# Mutating an antibody Fv against a tautomerase family protein

The target was a tautomerase family protein from an Acidobacteriota bacterium: MPLVKLYLRKGKSPEYVRSVADAVHEALVAAANVPADDRFQIIQQLEDDRLIAHPTYGGVNRSRDLIMVEITLNSGRTVEIKKNLYAEIVSRMGRAADVRPDDVLISLVEVSKENWSFGGGRATYAG

Starting Fv (each chain numbered sequentially, with H: marking heavy, L: light and no prefix the target): VH: QVQLVQSGAEVKKPGASVKVSCKAFGYTFTSSRIHWVRQAPGQGLEWVGNIRPADGKTNYAQKFQGRVTMTRDTSISTAYMELSRLRSDDTAVYYCARGVIERGSLDIWGQGTMVTVSS VL: DIQMTQSPSSVSASVGDRVTIACRASESILKYLNWYQQRPGKAPQLLIYAASNLQSGVPSRFSGSGSGTDFTLTINSLQPEDFATYYCQQGFSFTLTFGGGTKLEIK

The predicted pose of the binder on its target:
Amino acid sequence: MPLVKLYLRKGKSPEYVRSVADAVHEALVAAANVPADDRFQIIQQLEDDRLIAHPTYGGVNRSRDLIMVEITLNSGRTVEIKKNLYAEIVSRMGRAADVRPDDVLISLVEVSKENWSFGGGRATYAG
Amino acid sequence: QVQLVQSGAEVKKPGASVKVSCKAFGYTFTSSRIHWVRQAPGQGLEWVGNIRPADGKTNYAQKFQGRVTMTRDTSISTAYMELSRLRSDDTAVYYCARGVIERGSLDIWGQGTMVTVSS
Amino acid sequence: DIQMTQSPSSVSASVGDRVTIACRASESILKYLNWYQQRPGKAPQLLIYAASNLQSGVPSRFSGSGSGTDFTLTINSLQPEDFATYYCQQGFSFTLTFGGGTKLEIK
Repeated sequence: MPLVKLYLRKGKSPEYVRSVADAVHEALVAAANVPADDRFQIIQQLEDDRLIAHPTYGGVNRSRDLIMVEITLNSGRTVEIKKNLYAEIVSRMGRAADVRPDDVLISLVEVSKENWSFGGGRATYAG
Repeated sequence: QVQLVQSGAEVKKPGASVKVSCKAFGYTFTSSRIHWVRQAPGQGLEWVGNIRPADGKTNYAQKFQGRVTMTRDTSISTAYMELSRLRSDDTAVYYCARGVIERGSLDIWGQGTMVTVSS
Repeated sequence: DIQMTQSPSSVSASVGDRVTIACRASESILKYLNWYQQRPGKAPQLLIYAASNLQSGVPSRFSGSGSGTDFTLTINSLQPEDFATYYCQQGFSFTLTFGGGTKLEIK
């Protein structure tokens, strides 16, 4: 069960935001074996002084259209699956919303299964 | 019946401009991108760019940046491609095609418009 | 840009033959590879999308395979109407690129 956080600057239409959010979910379904109805997302559109990014870190030229994607998911996926997931996210955002590849910053946060509680104060995966 | 119908053949001199139209039938025009692809005589297919009819946003191949303008008129379900400062090597058939976002494919093609540039 | 290389550039075959056409991408395009058929004097037509899925109305003698960088179009039991030029195209990027084409001619 991945938890997705999307951070982007204010000024984008609801349709754009939906397209970007859908792109991430569909990429998780296609590349990371996430069930199609397993979707949890937090979307924040931020003022410029609340989303600060180095414009060229790592040799990547970022524009004001930068999207930061944080995905918390269970550990255990291979490096190859992760590479395919990054590529799938970028490909889908480009086709659906014209997002430049260099404007997509992705961070995966892998957790062990006992680090989830879906409700009731229970460790859902750990019994 | 889904189809794209293009304007007729054009003959132009070097330095002129040409504007080709592409009218959509049988589907919601604003739901899909329109791509433009050209083919010089005896040559392969070359992507020129696309437009999203809902908001008019465009992407152009680097080779055509600065010489091509794509527009649309949603009231008549029509896309346009204008190519300026024509050269003899712009002689080609210009196709419009409907894009399928989730597949990155072009599923419906117009009949093509021959543009001939001769001195 | 992602470069698409097709081989062979032409092939000569007879009705009933099996033909295989290759397409290679300069970097991984996952499954986002499409195939088109273009008959002389006609617009291209989509045959296969996402590497292996037949477009509606395309005969089952056409098939596609591959992922990543290496892709194949196969035509089993060629028919007279299959003599045409075939193009691959990557749909991974928001900018599209085509292979150089493969002309399939009657022997």

All structures and effects described here came from computational prediction, and none was confirmed by experiment.

1. Mutating L:Phe92 to Tyr in CDR-L3 lowered predicted affinity relative to the starting Fv. The phenylalanine had rested against Ala87 and Ser91 on a target helix, with its backbone hydrogen bonded to Ser91 and Arg95. Tyrosine added only a hydroxyl, yet the variant could not be placed reliably on the target, so a polar tip may have fitted poorly here. The starting Fv remained the parent sequence.

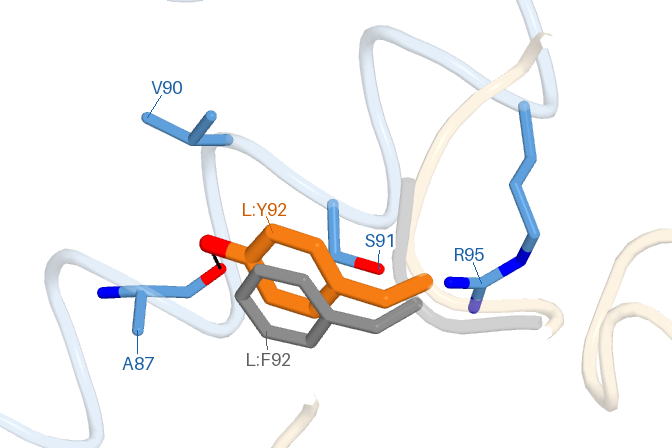
L:Phe92 to Tyr, with the old side chain in gray, the new one in orange and target residues Ala87, Val90, Ser91 and Arg95 in blue. These views use one predicted model apiece and draw its polar contacts as dashes; the description keeps to bonds found in a majority of the models.

2. Predicted binding was stronger after the mutation of L:Ser93 to Arg, one position along CDR-L3. Serine had only grazed Arg95, whereas arginine lay against Pro101 in a target loop. Its long aliphatic stem probably offered the proline ring a surface that serine was too short to supply. This variant became the parent sequence.

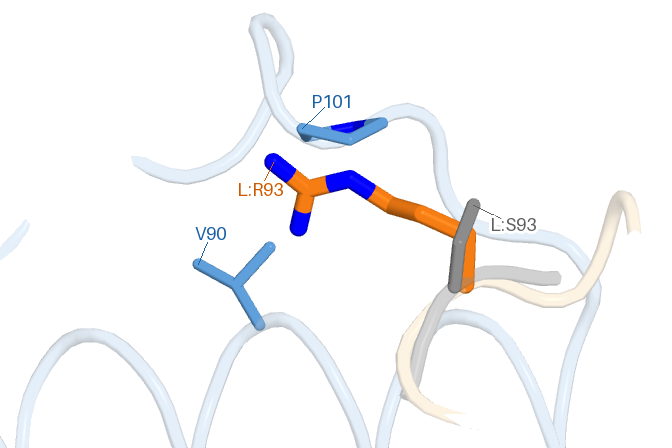
L:Ser93 to Arg, shown with target residues Val90 and Pro101.

3. With L:Phe92 to Trp, predicted affinity was far lower than that of the parent sequence. No dependable binding arrangement emerged to replace the one in which phenylalanine met Ala87 and Ser91. Tryptophan preserved aromatic character, but its larger double ring may have been too bulky for this face of the helix.

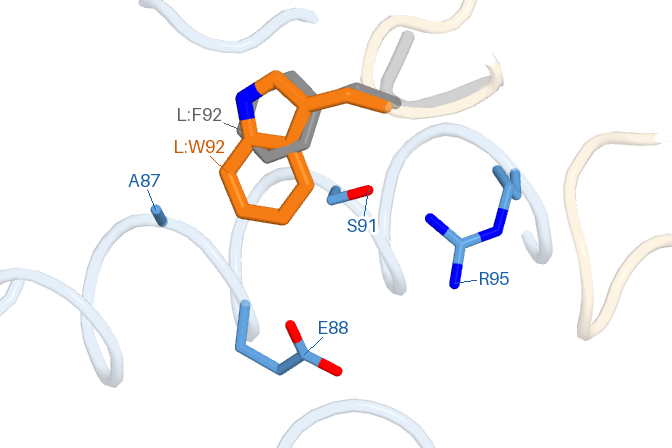
L:Phe92 to Trp, overlaid on the parent's pose beside target residues Ala87, Glu88, Ser91 and Arg95.

4. Changing L:Gly91 to Asp in CDR-L3 made predicted binding much weaker. Glycine had made only marginal contact with Arg95. Although an aspartate might seem a natural partner for that arginine, the modelled complex became uncertain. There was perhaps too little room for a side chain, or too high a cost in burying a charge.

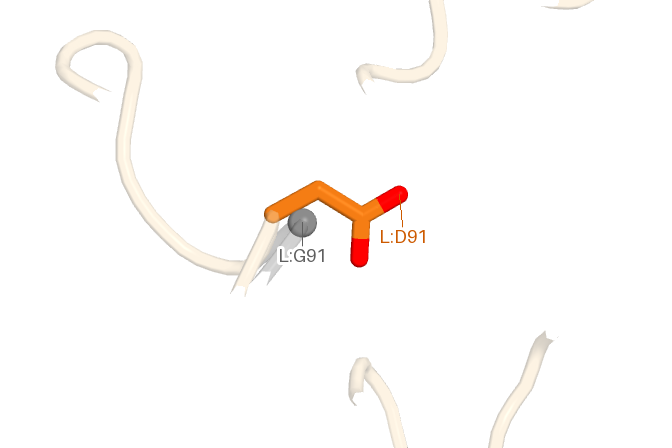
L:Gly91 to Asp, overlaid on the parent's pose, with no target residue near enough to draw.

5. Predicted affinity decreased sharply on mutating L:Phe92 to Leu. The variant had no well-defined placement in which to check the former contacts with Ala87 and Ser91. Since leucine is also nonpolar, the result suggested that hydrophobicity alone could not substitute for the shape of the flat ring.

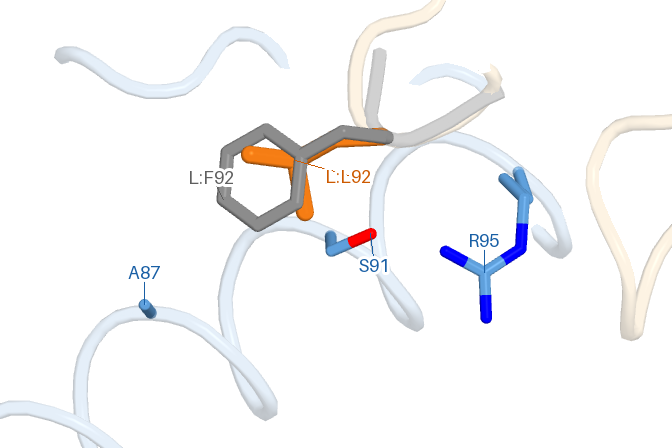
L:Phe92 to Leu, superimposed on the parent's pose with target residues Ala87, Ser91 and Arg95.

6. The mutation of L:Phe92 to Arg gave far weaker predicted binding. A flexible, charged side chain replaced the ring that had covered Ala87 and Ser91, and the Fv's position on the target became unclear. Loss of ring packing was a plausible cause, possibly compounded by positive charge near Arg95.

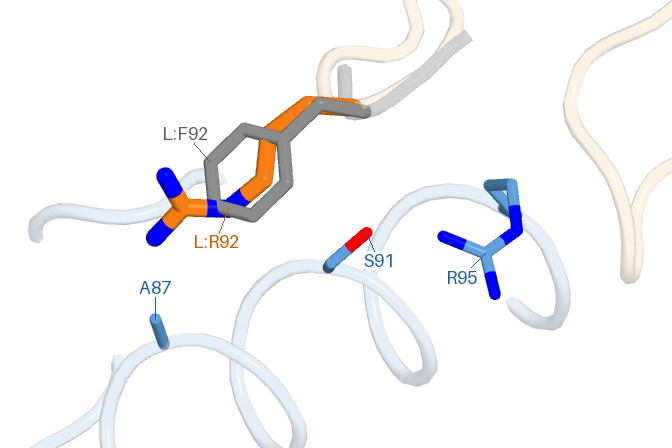
L:Phe92 to Arg, laid onto the parent's pose near target residues Ala87, Ser91 and Arg95.

7. In CDR-H3, mutating H:Gly104 to Tyr greatly decreased predicted affinity. Glycine had just brushed Arg95, and the larger residue yielded no trustworthy complex. A side chain here may have crowded the interface or disturbed a loop conformation that depended on glycine's backbone freedom.

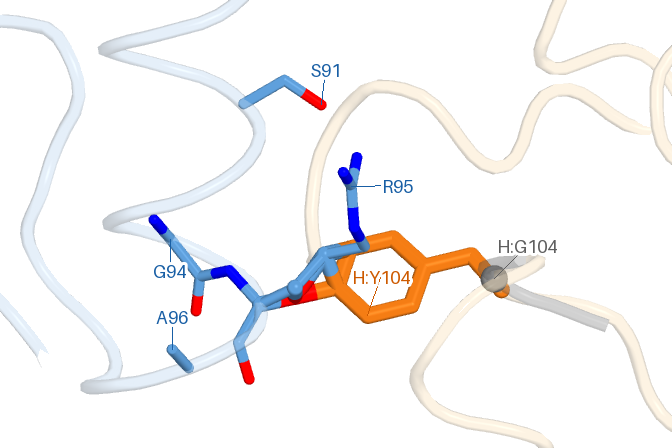
H:Gly104 to Tyr, shown with target residues Ser91, Gly94, Arg95 and Ala96.

8. The variant carrying H:Arg103 to Thr, also in CDR-H3, had higher predicted affinity. Arginine had made no consistent contact with the target, and threonine touched Arg95 only lightly, which hardly explained the gain. Removing a positive charge near Arg95 may have eased repulsion. The mutation joined L:Arg93 in the parent sequence.

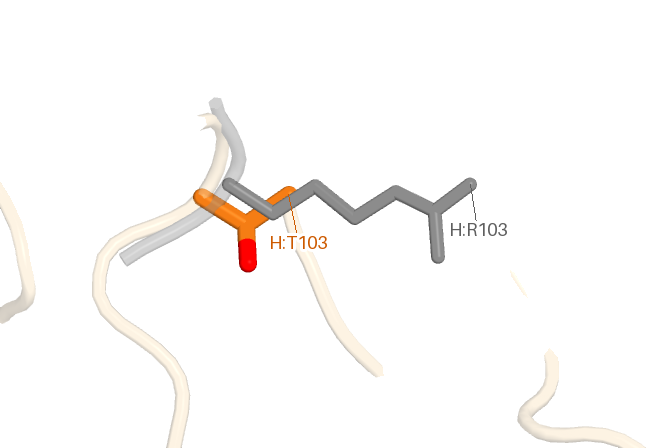
H:Arg103 to Thr, with no target residue close enough to be drawn.

9. Predicted binding was weaker with L:Phe92 to Ile. Isoleucine still leaned on Ser91, but the packing against Ala87 and the backbone hydrogen bond to Ser91 were gone. Elsewhere, L:Lys31 now sat close to the like charge of the target's Arg92. The branched side chain apparently matched the helix less well than the phenyl ring had.

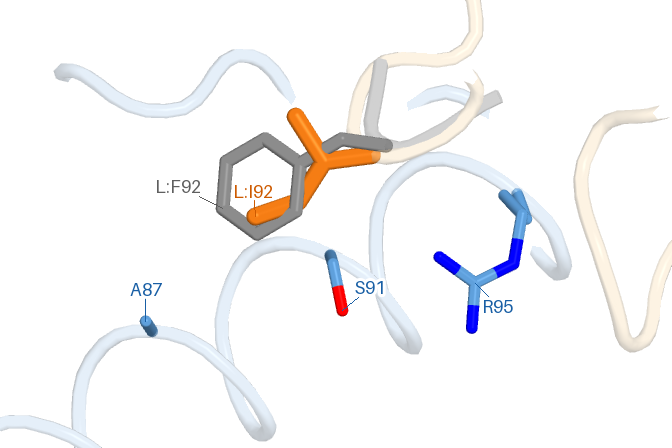
L:Phe92 to Ile, beside target residues Ala87, Ser91 and Arg95.

10. Mutating H:Gly104 to Ile left predicted affinity far lower. Glycine's slight contact with Arg95 gave way to a complex too uncertain to interpret. An aromatic and an aliphatic residue had now fared similarly, suggesting that this position needed the small size or flexibility of glycine.

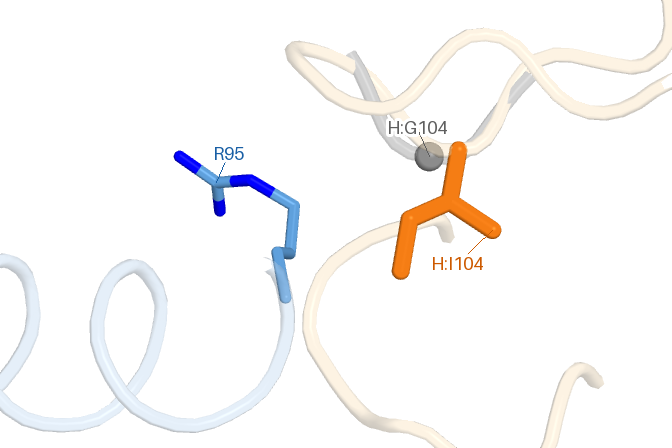
H:Gly104 to Ile, shown with target residue Arg95.

11. A large decrease in predicted affinity followed the mutation of L:Tyr32 to Gln in CDR-L1. Tyrosine had both packed against and hydrogen bonded to Glu88 and Arg95, whereas the glutamine variant found no convincing placement. Glutamine can form hydrogen bonds too, but it probably lacked the reach and broad, rigid surface to do both jobs.

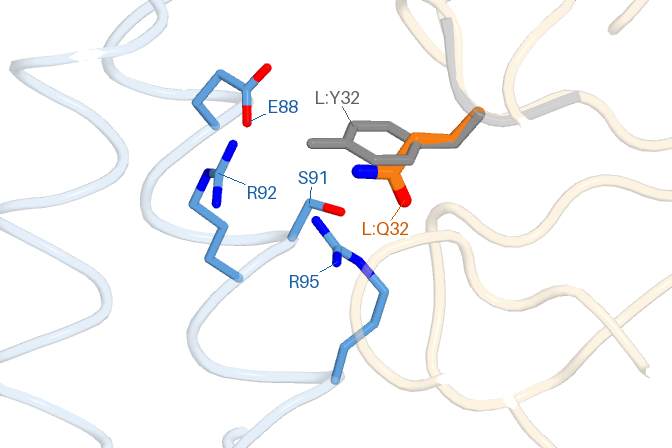
L:Tyr32 to Gln, overlaid on the parent's pose with target residues Glu88, Ser91, Arg92 and Arg95.

12. Changing H:Asn59 to Lys in CDR-H2 weakened predicted binding. Asparagine had hydrogen bonded to Asp98, while lysine, despite its complementary charge, made no lasting target contact. H:Arg33 also lost its hydrogen bond to the Arg95 backbone. With H:Arg33 and H:Arg52 already near Asp98, a short neutral donor may have fitted better than another long cation.

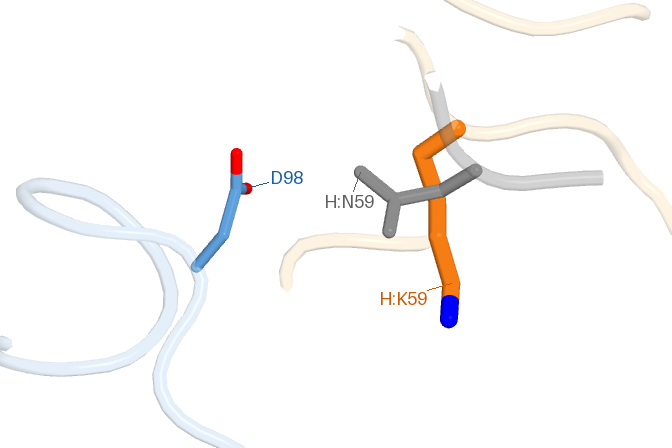
H:Asn59 to Lys, shown with target residue Asp98.

13. Predicted affinity increased with the CDR-H2 mutation of H:Asp55 to Asn. Neither residue contacted the target consistently, but H:Arg52 gained a hydrogen bond to the Arg95 backbone. The effect therefore seemed indirect: removing a nearby negative charge may have freed that arginine to engage the target more fully. The mutation was carried into the parent sequence.

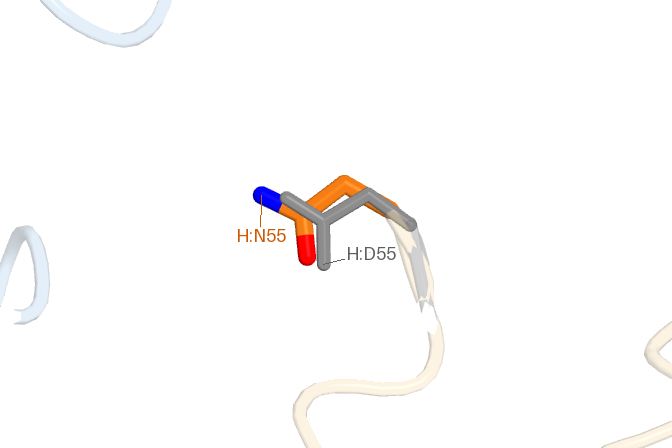
H:Asp55 to Asn, with no target residue near enough to appear.

14. With L:Tyr32 to Asn, predicted binding was much weaker. No reliable complex remained to show any substitute for tyrosine's contacts with Glu88 and Arg95. As with glutamine, an amide alone seemed unable to replace a ring bearing a hydroxyl, and the parent sequence was retained.

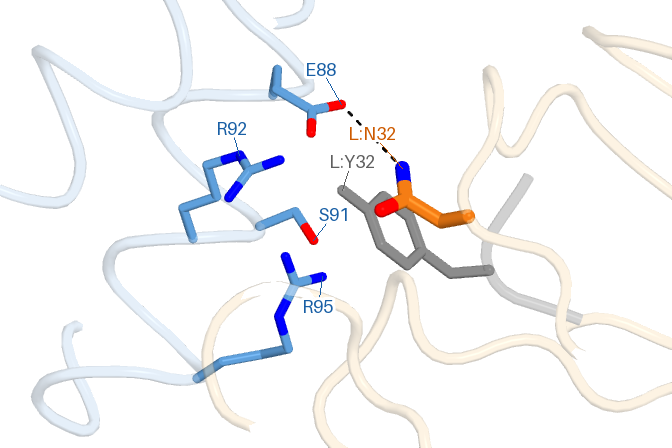
L:Tyr32 to Asn, beside target residues Glu88, Ser91, Arg92 and Arg95.

The best design overall was variant 13, which combined L:Ser93 to Arg, H:Arg103 to Thr and H:Asp55 to Asn. Its predicted affinity was far higher than that of the starting Fv, and its interface was modelled with confidence.

Final sequence: VH: QVQLVQSGAEVKKPGASVKVSCKAFGYTFTSSRIHWVRQAPGQGLEWVGNIRPANGKTNYAQKFQGRVTMTRDTSISTAYMELSRLRSDDTAVYYCARGVIETGSLDIWGQGTMVTVSS VL: DIQMTQSPSSVSASVGDRVTIACRASESILKYLNWYQQRPGKAPQLLIYAASNLQSGVPSRFSGSGSGTDFTLTINSLQPEDFATYYCQQGFRFTLTFGGGTKLEIK

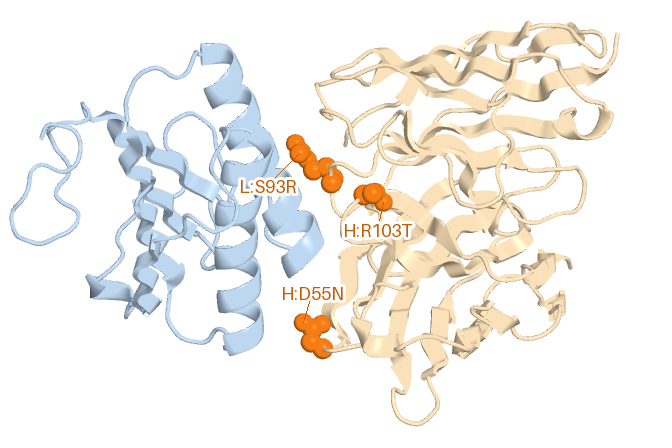
The whole final complex, with the target in pale blue, the Fv in pale orange and the side chains that differ from the start as orange spheres.

The predictions favored a binder that met the target's helix with specific aromatic residues: L:Tyr32 for packing and hydrogen bonds at Glu88 and Arg95, and L:Phe92 against Ala87 and Ser91, with nonpolar L:Leu30 alongside. Arg95 was a hub, also receiving packing from H:Ile101 and hydrogen bonds from the backbones of H:Ile101 and H:Glu102.

At the adjoining target loop, they favored salt bridges from H:Arg33 and H:Arg52 to Asp98, supported by a neutral amide at H:Asn59 and packing from H:Lys57. The ring of L:Phe94 covered Gly94 and Asp98 through Arg100, while the long side chain of L:Arg93 reached Pro101. At the margins, neutral H:Thr103 and H:Asn55 were preferred to the original charged residues. The predictions argued against replacing L:Phe92 even with similar residues, trading L:Tyr32 for an amide, putting lysine in place of H:Asn59, introducing aspartate at L:Gly91 or adding bulk at H:Gly104.